A binder to this site on the ribonuclease P protein component from Alphaproteobacteria faces a mixed surface. Helices place hydrophobic side chains among amides and charges of both signs, with the greasy N-terminus alongside. Covering the nonpolar groups releases water, but any polar group buried with them needs a new partner.

Target sequence: MFMPILLQSIKKRIDFLRISKVGRKKFTKGFILQKVKRNDSSNTYLNKDFARVGLTVTKKVGTAVVRNKIKRRLRSLSNEILTNVGKKNYDYVIIANKKAAVMKYQELKEDLINAIK

Starting nanobody (VHH): EVQLVESGGGVVQPGGSLRLSCAASGFKLEFHGMSWVRQAPGKGPEWVSYIGILDANIRYADSVKGRFTISRDNSKNTLYLQMNSLRPEDTALYYCAKPVGEGNYLSFDLSSQGTLVTVSS

The two are predicted to dock like this:
């Protein structure tokens, strides 16, 4: 029996800013993936068994309908992929562009897998 | 056309070895988890082994642990099952399968036709 890792959402702006400043970036056709290991020097081993993911879909990407479509697609993708191959103690941020609304899901999947490598 | 085509079956003596191959066409194997499944005569299918994307979460049925090894070569778009120390109870039709979703190695949306492995004196 196989147990995927826990995947939590990043919601606080300060976390997005930290990851943007120090995270590694991988560029794909429909999004940028940022990733960083949570290296917490305090007593943080209490939360070692999960990854976190944040989505950034700015108003520049398109209308509310387009942005919501992108959010649904990328949330589904991150749940499928990161729960299986994401690393514990890592934060991930996916920064979308408008191509993420129209690319085939399989293309987005392949790009995310390649970006995680 | 999306296909899985397996090969490498045959007749082998107990204690022998075989390597099964499963070539994928129409999709890239590296972006999917893959399983080997077997069905002995008169019995239902038995899951044998799984390899996930990025070669994560490799799993084996208890009956084959230590004797079988799943692997793949993404440059050849081919999945392998190395079978060592074969026993008569390993006699079965072996096929490879693509799971419906990642990490779900019990439900498949594509399978090969199967190659017969017979282990007998």
């Amino acid at each position: 029996m196989f147990m995927p890792i826990l995947l939590q959402s990043i919601k606080k702006r300060i976390d997005f800013l930290r990851i943007s400043k120090v995270g590694r970036k991988k560029f794909t056709k429909g999004f940028i993936l940022q990733k960083v290991k949570r290296n917490d020097s305090s007593n943080t081993y209490l939360n070692k068994d999960f990854a976190r993911v944040g989505l950034t879909v700015t108003k520049k990407v398109g209308t509310a309908v387009v942005r919501n479509k992108i959010k649904r697609r990328l949330r589904s993708l991150s749940n499928e992929i990161l729960t299986n191959v994401g690393k514990k103690n890592y934060d991930y941020v996916i920064i979308a562009n408008k191509k993420a609304a129209v690319m085939k899901y399989q293309e987005l999947k392949e790009d995310l897998i390649n970006a995680i490598k | 056309e999306v296909q899985l085509v397996e090969s490498g079956g045959g007749v082998v003596q107990p204690g022998g070895s075989l390597r099964l191959s499963c070539a994928a066409s129409g999709f890239k194997l590296e972006f999917h988890g893959m399983s080997w499944v077997r069905q002995a005569p008169g019995k239902g299918p038995e899951w044998v082994s799984y390899i996930g994307i990025l070669d994560a979460n490799i799993r084996y049925a208890d009956s084959v642990k230590g004797r079988f090894t799943i692997s793949r070569d993404n440059s050849k778009n081919t999945l392998y099952l190395q079978m060592n120390s074969l026993r008569p109870e390993d006699t079965a039709l072996y096929y490879c399968a693509k799971p419906v979703g990642e990490g779900n190695y019990l439900s498949f949306d594509l399978s090969s036709q199967g190659t017969l492995v017979t282990v007998s004196s």

Residues are numbered sequentially along each chain, without an antibody scheme. Every structure and outcome here is a computed prediction, and no binding has been measured. Each mutant is built on, and compared with, the best design so far, called the incumbent.

## Mutant 1: F31N

F31N is predicted to diminish binding sharply. The binder's F31 lies against target E110, I113 and N114, whereas with asparagine the complex cannot be modelled reliably. A small amide probably cannot replace the ring's broad nonpolar face.

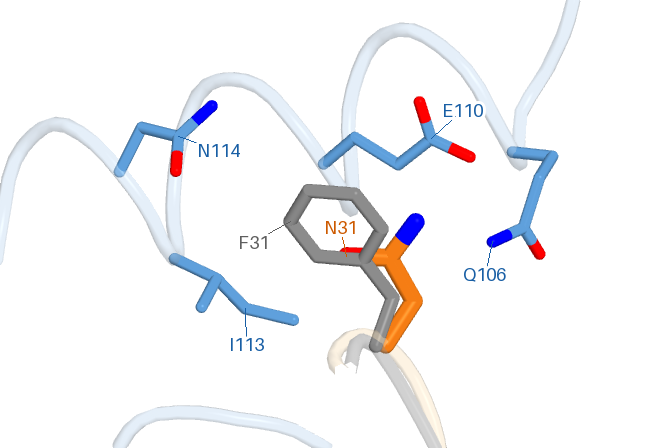
F31N overlaid on the earlier pose, with the old side chain gray, the new one orange and target Q106, E110, I113 and N114 blue. Throughout, dashed lines are the polar contacts of just the one model drawn; the text counts only contacts that most of the models share.

## Mutant 2: L54R

The L54R mutant is predicted to bind more weakly. Binder L54 nestles against target V85, I113 and K117, and the mutant's placement is uncertain. Arginine would bring positive charge to two hydrophobic residues and a lysine, a likely mismatch.

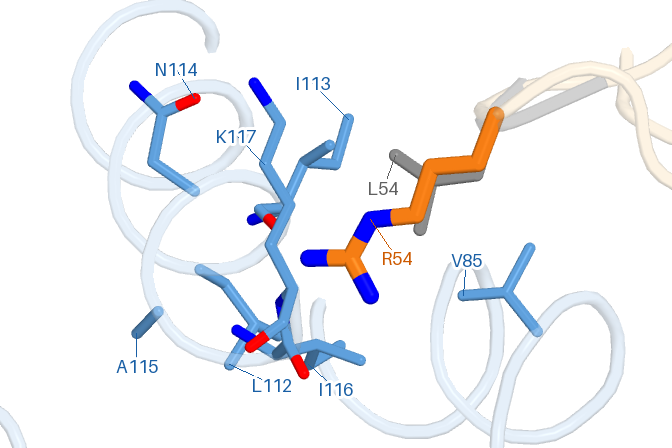
L54R overlaid on the earlier pose, near target V85, I113 and K117.

## Mutant 3: F31R/N57H

Together, F31R/N57H are predicted to diminish binding greatly. Besides F31, this removes binder N57, which touches target F2 and hydrogen-bonds to the target's N84 backbone. No dependable complex emerges, and either swap could be responsible.

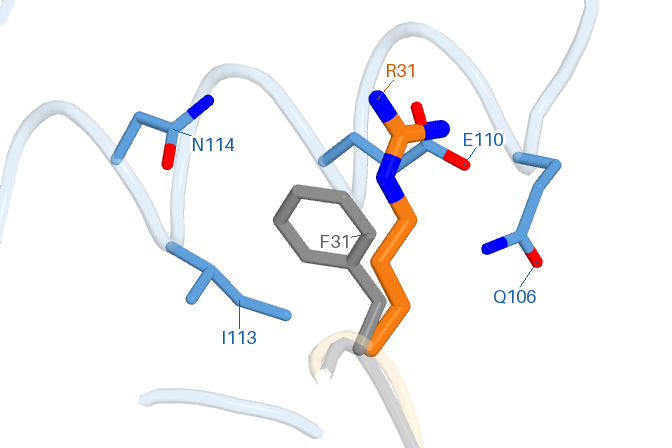
F31R overlaid on the earlier pose, near target E110, I113 and N114.

## Mutant 4: G103N

G103N is predicted to boost binding. Glycine only grazes target F2 and N84, while asparagine hydrogen-bonds to target T83, N84 and the backbone of N79. Binder E102 also gains a backbone hydrogen bond with N84. An amide both donates and accepts hydrogen bonds, which plausibly suits this polar stretch. This mutant becomes the incumbent.

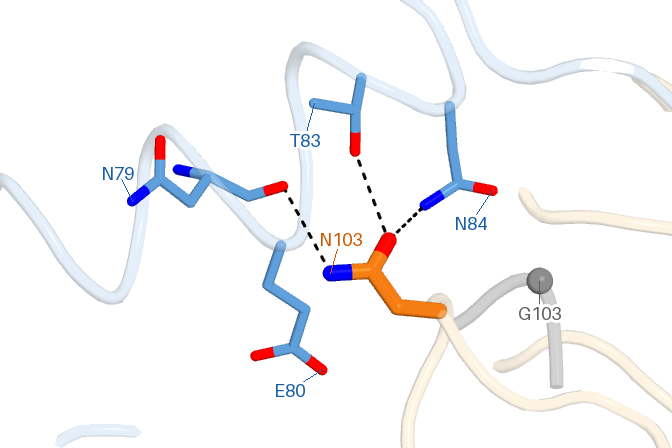
G103N, with the old binder overlaid on the new pose, near target N79, E80, T83 and N84.

## Mutant 5: F31V

With F31V, the nanobody is predicted to bind far more weakly. In the incumbent, F31 adds a backbone hydrogen bond with target K109 to its packing; the mutant has no trustworthy docking. Valine is hydrophobic but short, suggesting that size and shape matter here too.

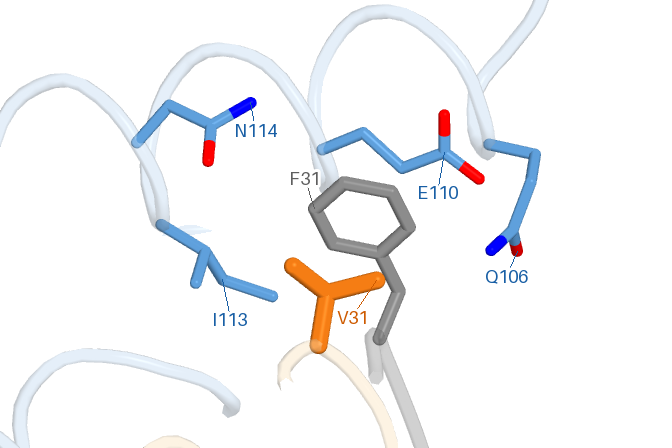
F31V beside target Q106, E110, I113 and N114.

## Mutant 6: E30R/F31Y

E30R/F31Y is predicted to diminish binding. Binder E30 only brushes target N114 in the incumbent; R30 hydrogen-bonds to it but approaches the positive target K117. Y31 keeps the phenylalanine's contacts and also bonds to N114, while binder E102 loses its backbone bond with target N84. Repulsion or the cost of desolvating the hydroxyl may outweigh the new bonds.

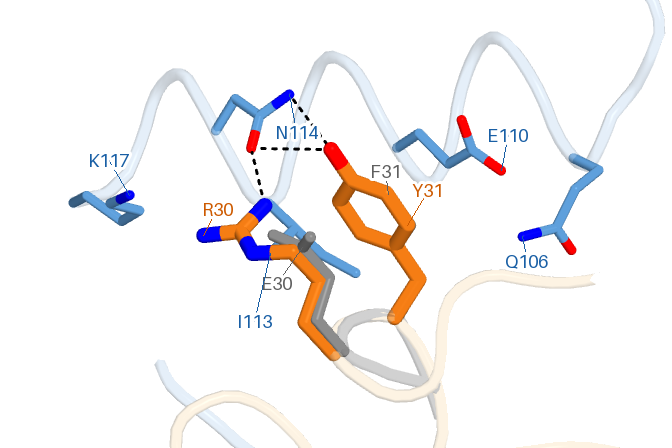
E30R/F31Y beside target E110, I113, N114 and K117.

## Mutant 7: H32Y/L54I

The H32Y/L54I mutant is predicted to bind much more weakly. Binder H32 skims target Q106 and K109, and L54 covers target V85 and I113. A larger ring or a branch nearer the backbone might fit poorly, but there is no reliable model of the mutant to tell us.

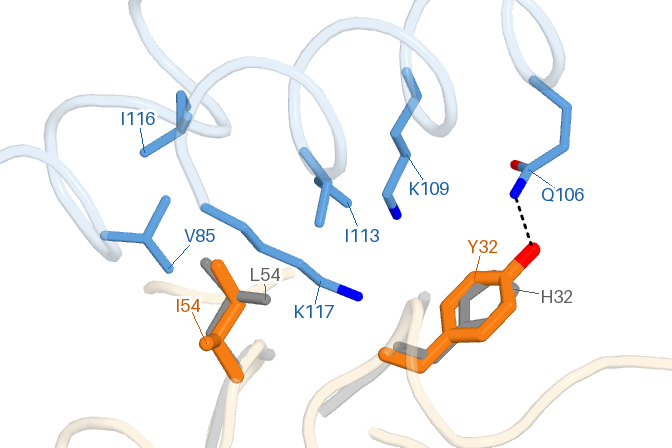
H32Y/L54I beside target V85, Q106, K109 and I113.

## Mutant 8: N57D

N57D is predicted to diminish binding severely. Binder N57 meets target F2 and the N84 backbone, whereas aspartate leaves the binding mode unresolved. The shapes are nearly identical, so the likely cause is the lost hydrogen-bond donor or the new charge beside a nonpolar ring.

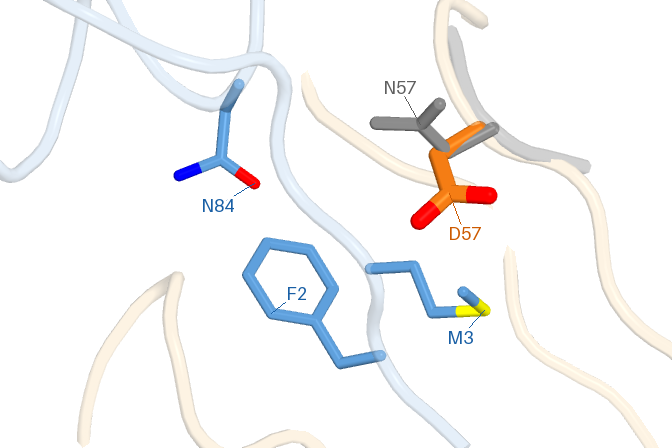
N57D beside target F2, M3 and N84.

## Mutant 9: G101S/N104D

With G101S/N104D, the nanobody is predicted to bind more tightly. Binder position 101 still only grazes target E80, and 104 makes no lasting contact before or after. Elsewhere, binder R59 gains a hydrogen bond to the target's M1 backbone. The effect may be indirect, perhaps through loop shape. Both swaps join the incumbent.

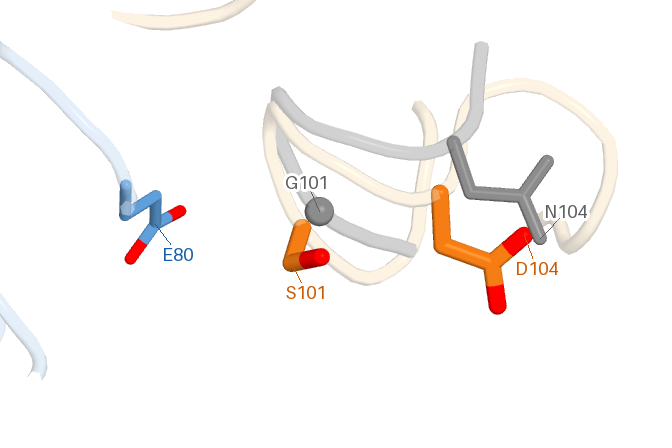
G101S/N104D with target E80.

## Mutant 10: H32Q

H32Q is predicted to diminish binding. Both side chains make only glancing contact with target Q106 and K109. However, binder R59 loses its bond to target M1, and binder E102 stops packing against K109. Histidine may help to position the surrounding loops.

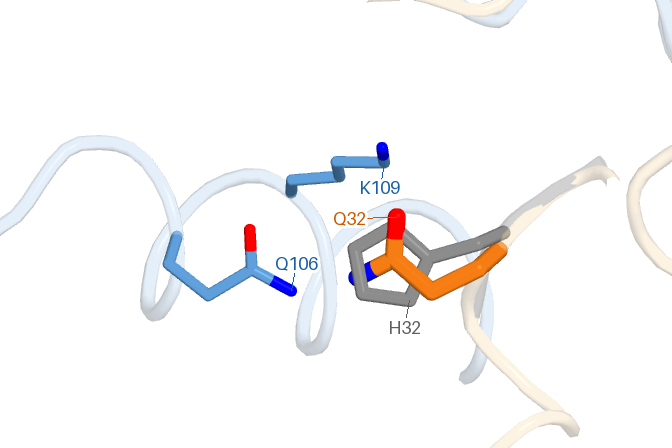
H32Q beside target Q106 and K109.

## Mutant 11: S101H/E102I

The S101H/E102I mutant is predicted to bind far more weakly. Binder E102 forms a salt bridge with target K109 and backbone hydrogen bonds with target E80 and N84. Isoleucine merely rests against the latter two, and H101 finds no stable partner. The hydrogen bonds from binder F31 to K109 and binder N103 to target T83 also disappear. The lost charge pair is a plausible cause, though this mutant does not isolate it.

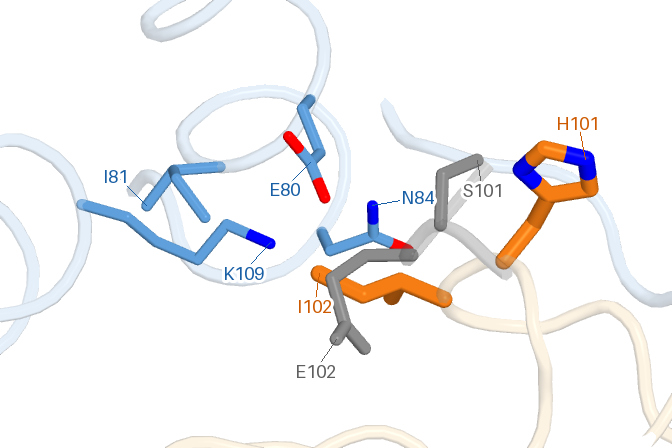
S101H/E102I beside target E80, I81, N84 and K109.

## Mutant 12: L29I/Y105V

L29I/Y105V is predicted to boost binding. Binder position 29 has no persistent target contact in either form. Y105 touches target M1 and F2; valine keeps F2, while binder L106 takes up M1. Binder N103 trades its hydrogen bonds with target T83 and N84 for packing against E80, and binder R59 loses its bond to M1. The loop may settle more snugly, but neither swap can be credited alone. Both enter the incumbent.

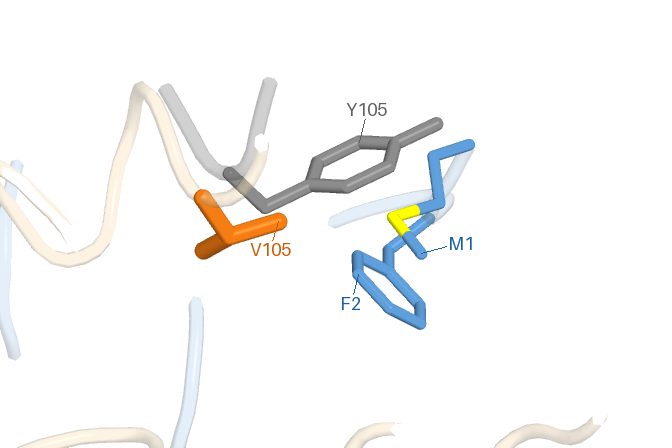
Y105V beside target M1 and F2.

## Mutant 13: E102D/N103A

With E102D/N103A, the design is predicted to bind more weakly. Aspartate keeps the backbone bonds and the salt bridge with target K109, but no longer packs against that lysine. Alanine touches target E80 as asparagine does, and binder H32 loses a hydrogen bond that the incumbent makes to target Q106. Shorter reach at either position could explain the loss.

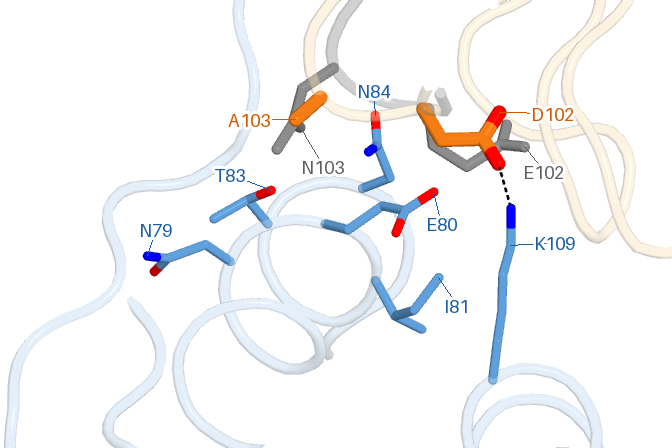
E102D/N103A beside target E80, N84 and K109.

## Mutant 14: Y50W/L106W

Y50W/L106W is predicted to diminish binding. W50 meets target F2 as the tyrosine does, but W106 scarcely reaches target M1, the leucine's partner. Binder R59 and N103 give up packing against target F2 and E80, gaining hydrogen bonds to the target's M1 backbone and N84, respectively. The extra bulk may disturb the fit.

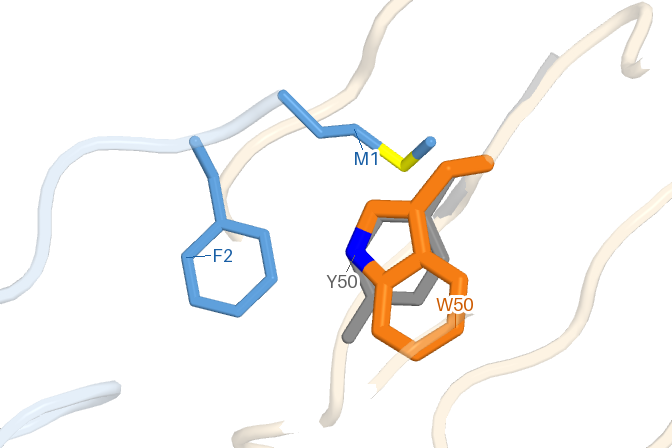
Y50W beside target M1 and F2.

## Mutant 15: E102H

The E102H mutant is predicted to bind much more weakly. Histidine lies against target F2 and N84 and hydrogen-bonds to N84, losing glutamate's backbone bonds and its salt bridge with target K109. Binder H32, I53 and N103 also lose contacts with target Q106, I81 and E80, respectively. This single swap suggests that glutamate anchors the loop, despite the nearby negative charge of E80.

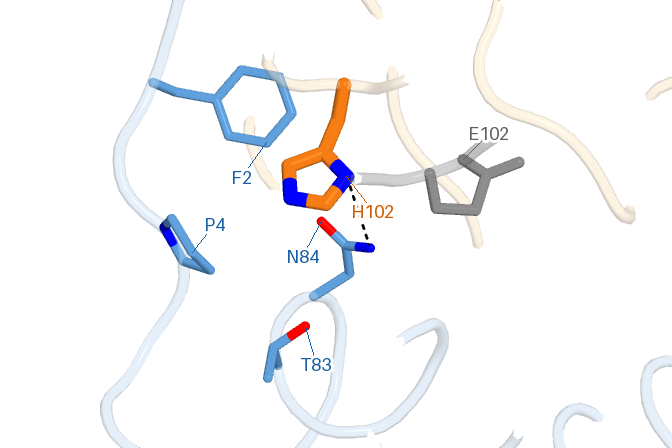
E102H, with the old binder overlaid on the new pose, near target F2, P4, T83 and N84.

## Mutant 16: A56F/R59G

A56F/R59G is predicted to diminish binding. F56 packs against target V85, which alanine only brushes, but G59 nearly loses arginine's contact with target F2. Binder N103 exchanges packing against target E80 for a hydrogen bond to N84. Uncovering F2 may cost more than the new ring supplies.

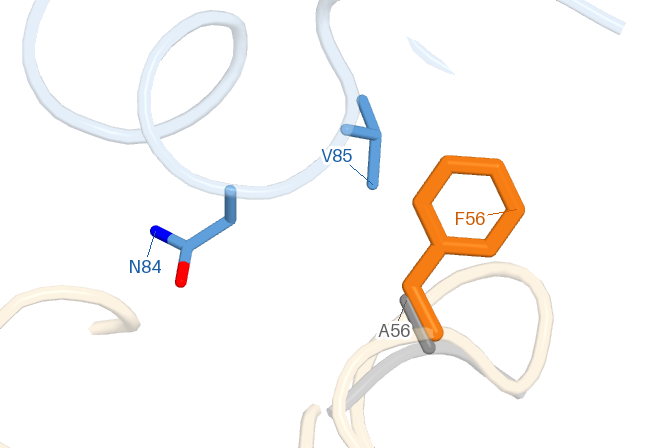
A56F beside target N84 and V85.

## What the predictions favor

The best design is mutant 12, which carries L29I/G101S/G103N/N104D/Y105V. It is predicted to bind far more tightly than the start, with moderate confidence in the modelled interface.

Final sequence: EVQLVESGGGVVQPGGSLRLSCAASGFKIEFHGMSWVRQAPGKGPEWVSYIGILDANIRYADSVKGRFTISRDNSKNTLYLQMNSLRPEDTALYYCAKPVSENDVLSFDLSSQGTLVTVSS

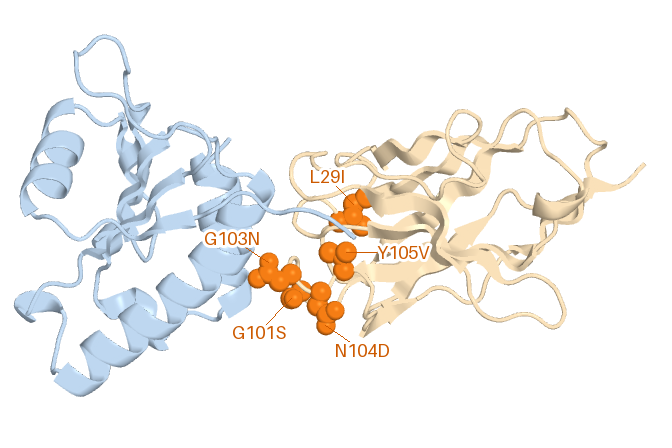
The final complex, with the target pale blue, the binder pale orange and side chains that differ from the start as orange spheres.

Over the target's hydrophobic patch of I81, V85 and I113, the predictions favor phenylalanine at binder position 31 and leucine at 54, alongside I53. At the polar edge, they favor a neutral amide at binder 57 for the target's N84 backbone, glutamate at 102 for target K109, and histidine at 32 near target Q106. Asparagine outperforms glycine at binder 103, although its contacts shift between designs.

Target M1 and F2 are covered by binder W47, Y50, R59, V105 and L106. Side-chain preferences there are less certain because the swaps come in pairs, as do those giving binder I29, S101 and D104.

The predictions argue against small side chains at binder 31, positive charge at 54, negative charge at 57 and removal of the acid at 102. They also caution against giving up existing packing or charge pairing for an extra hydrogen bond.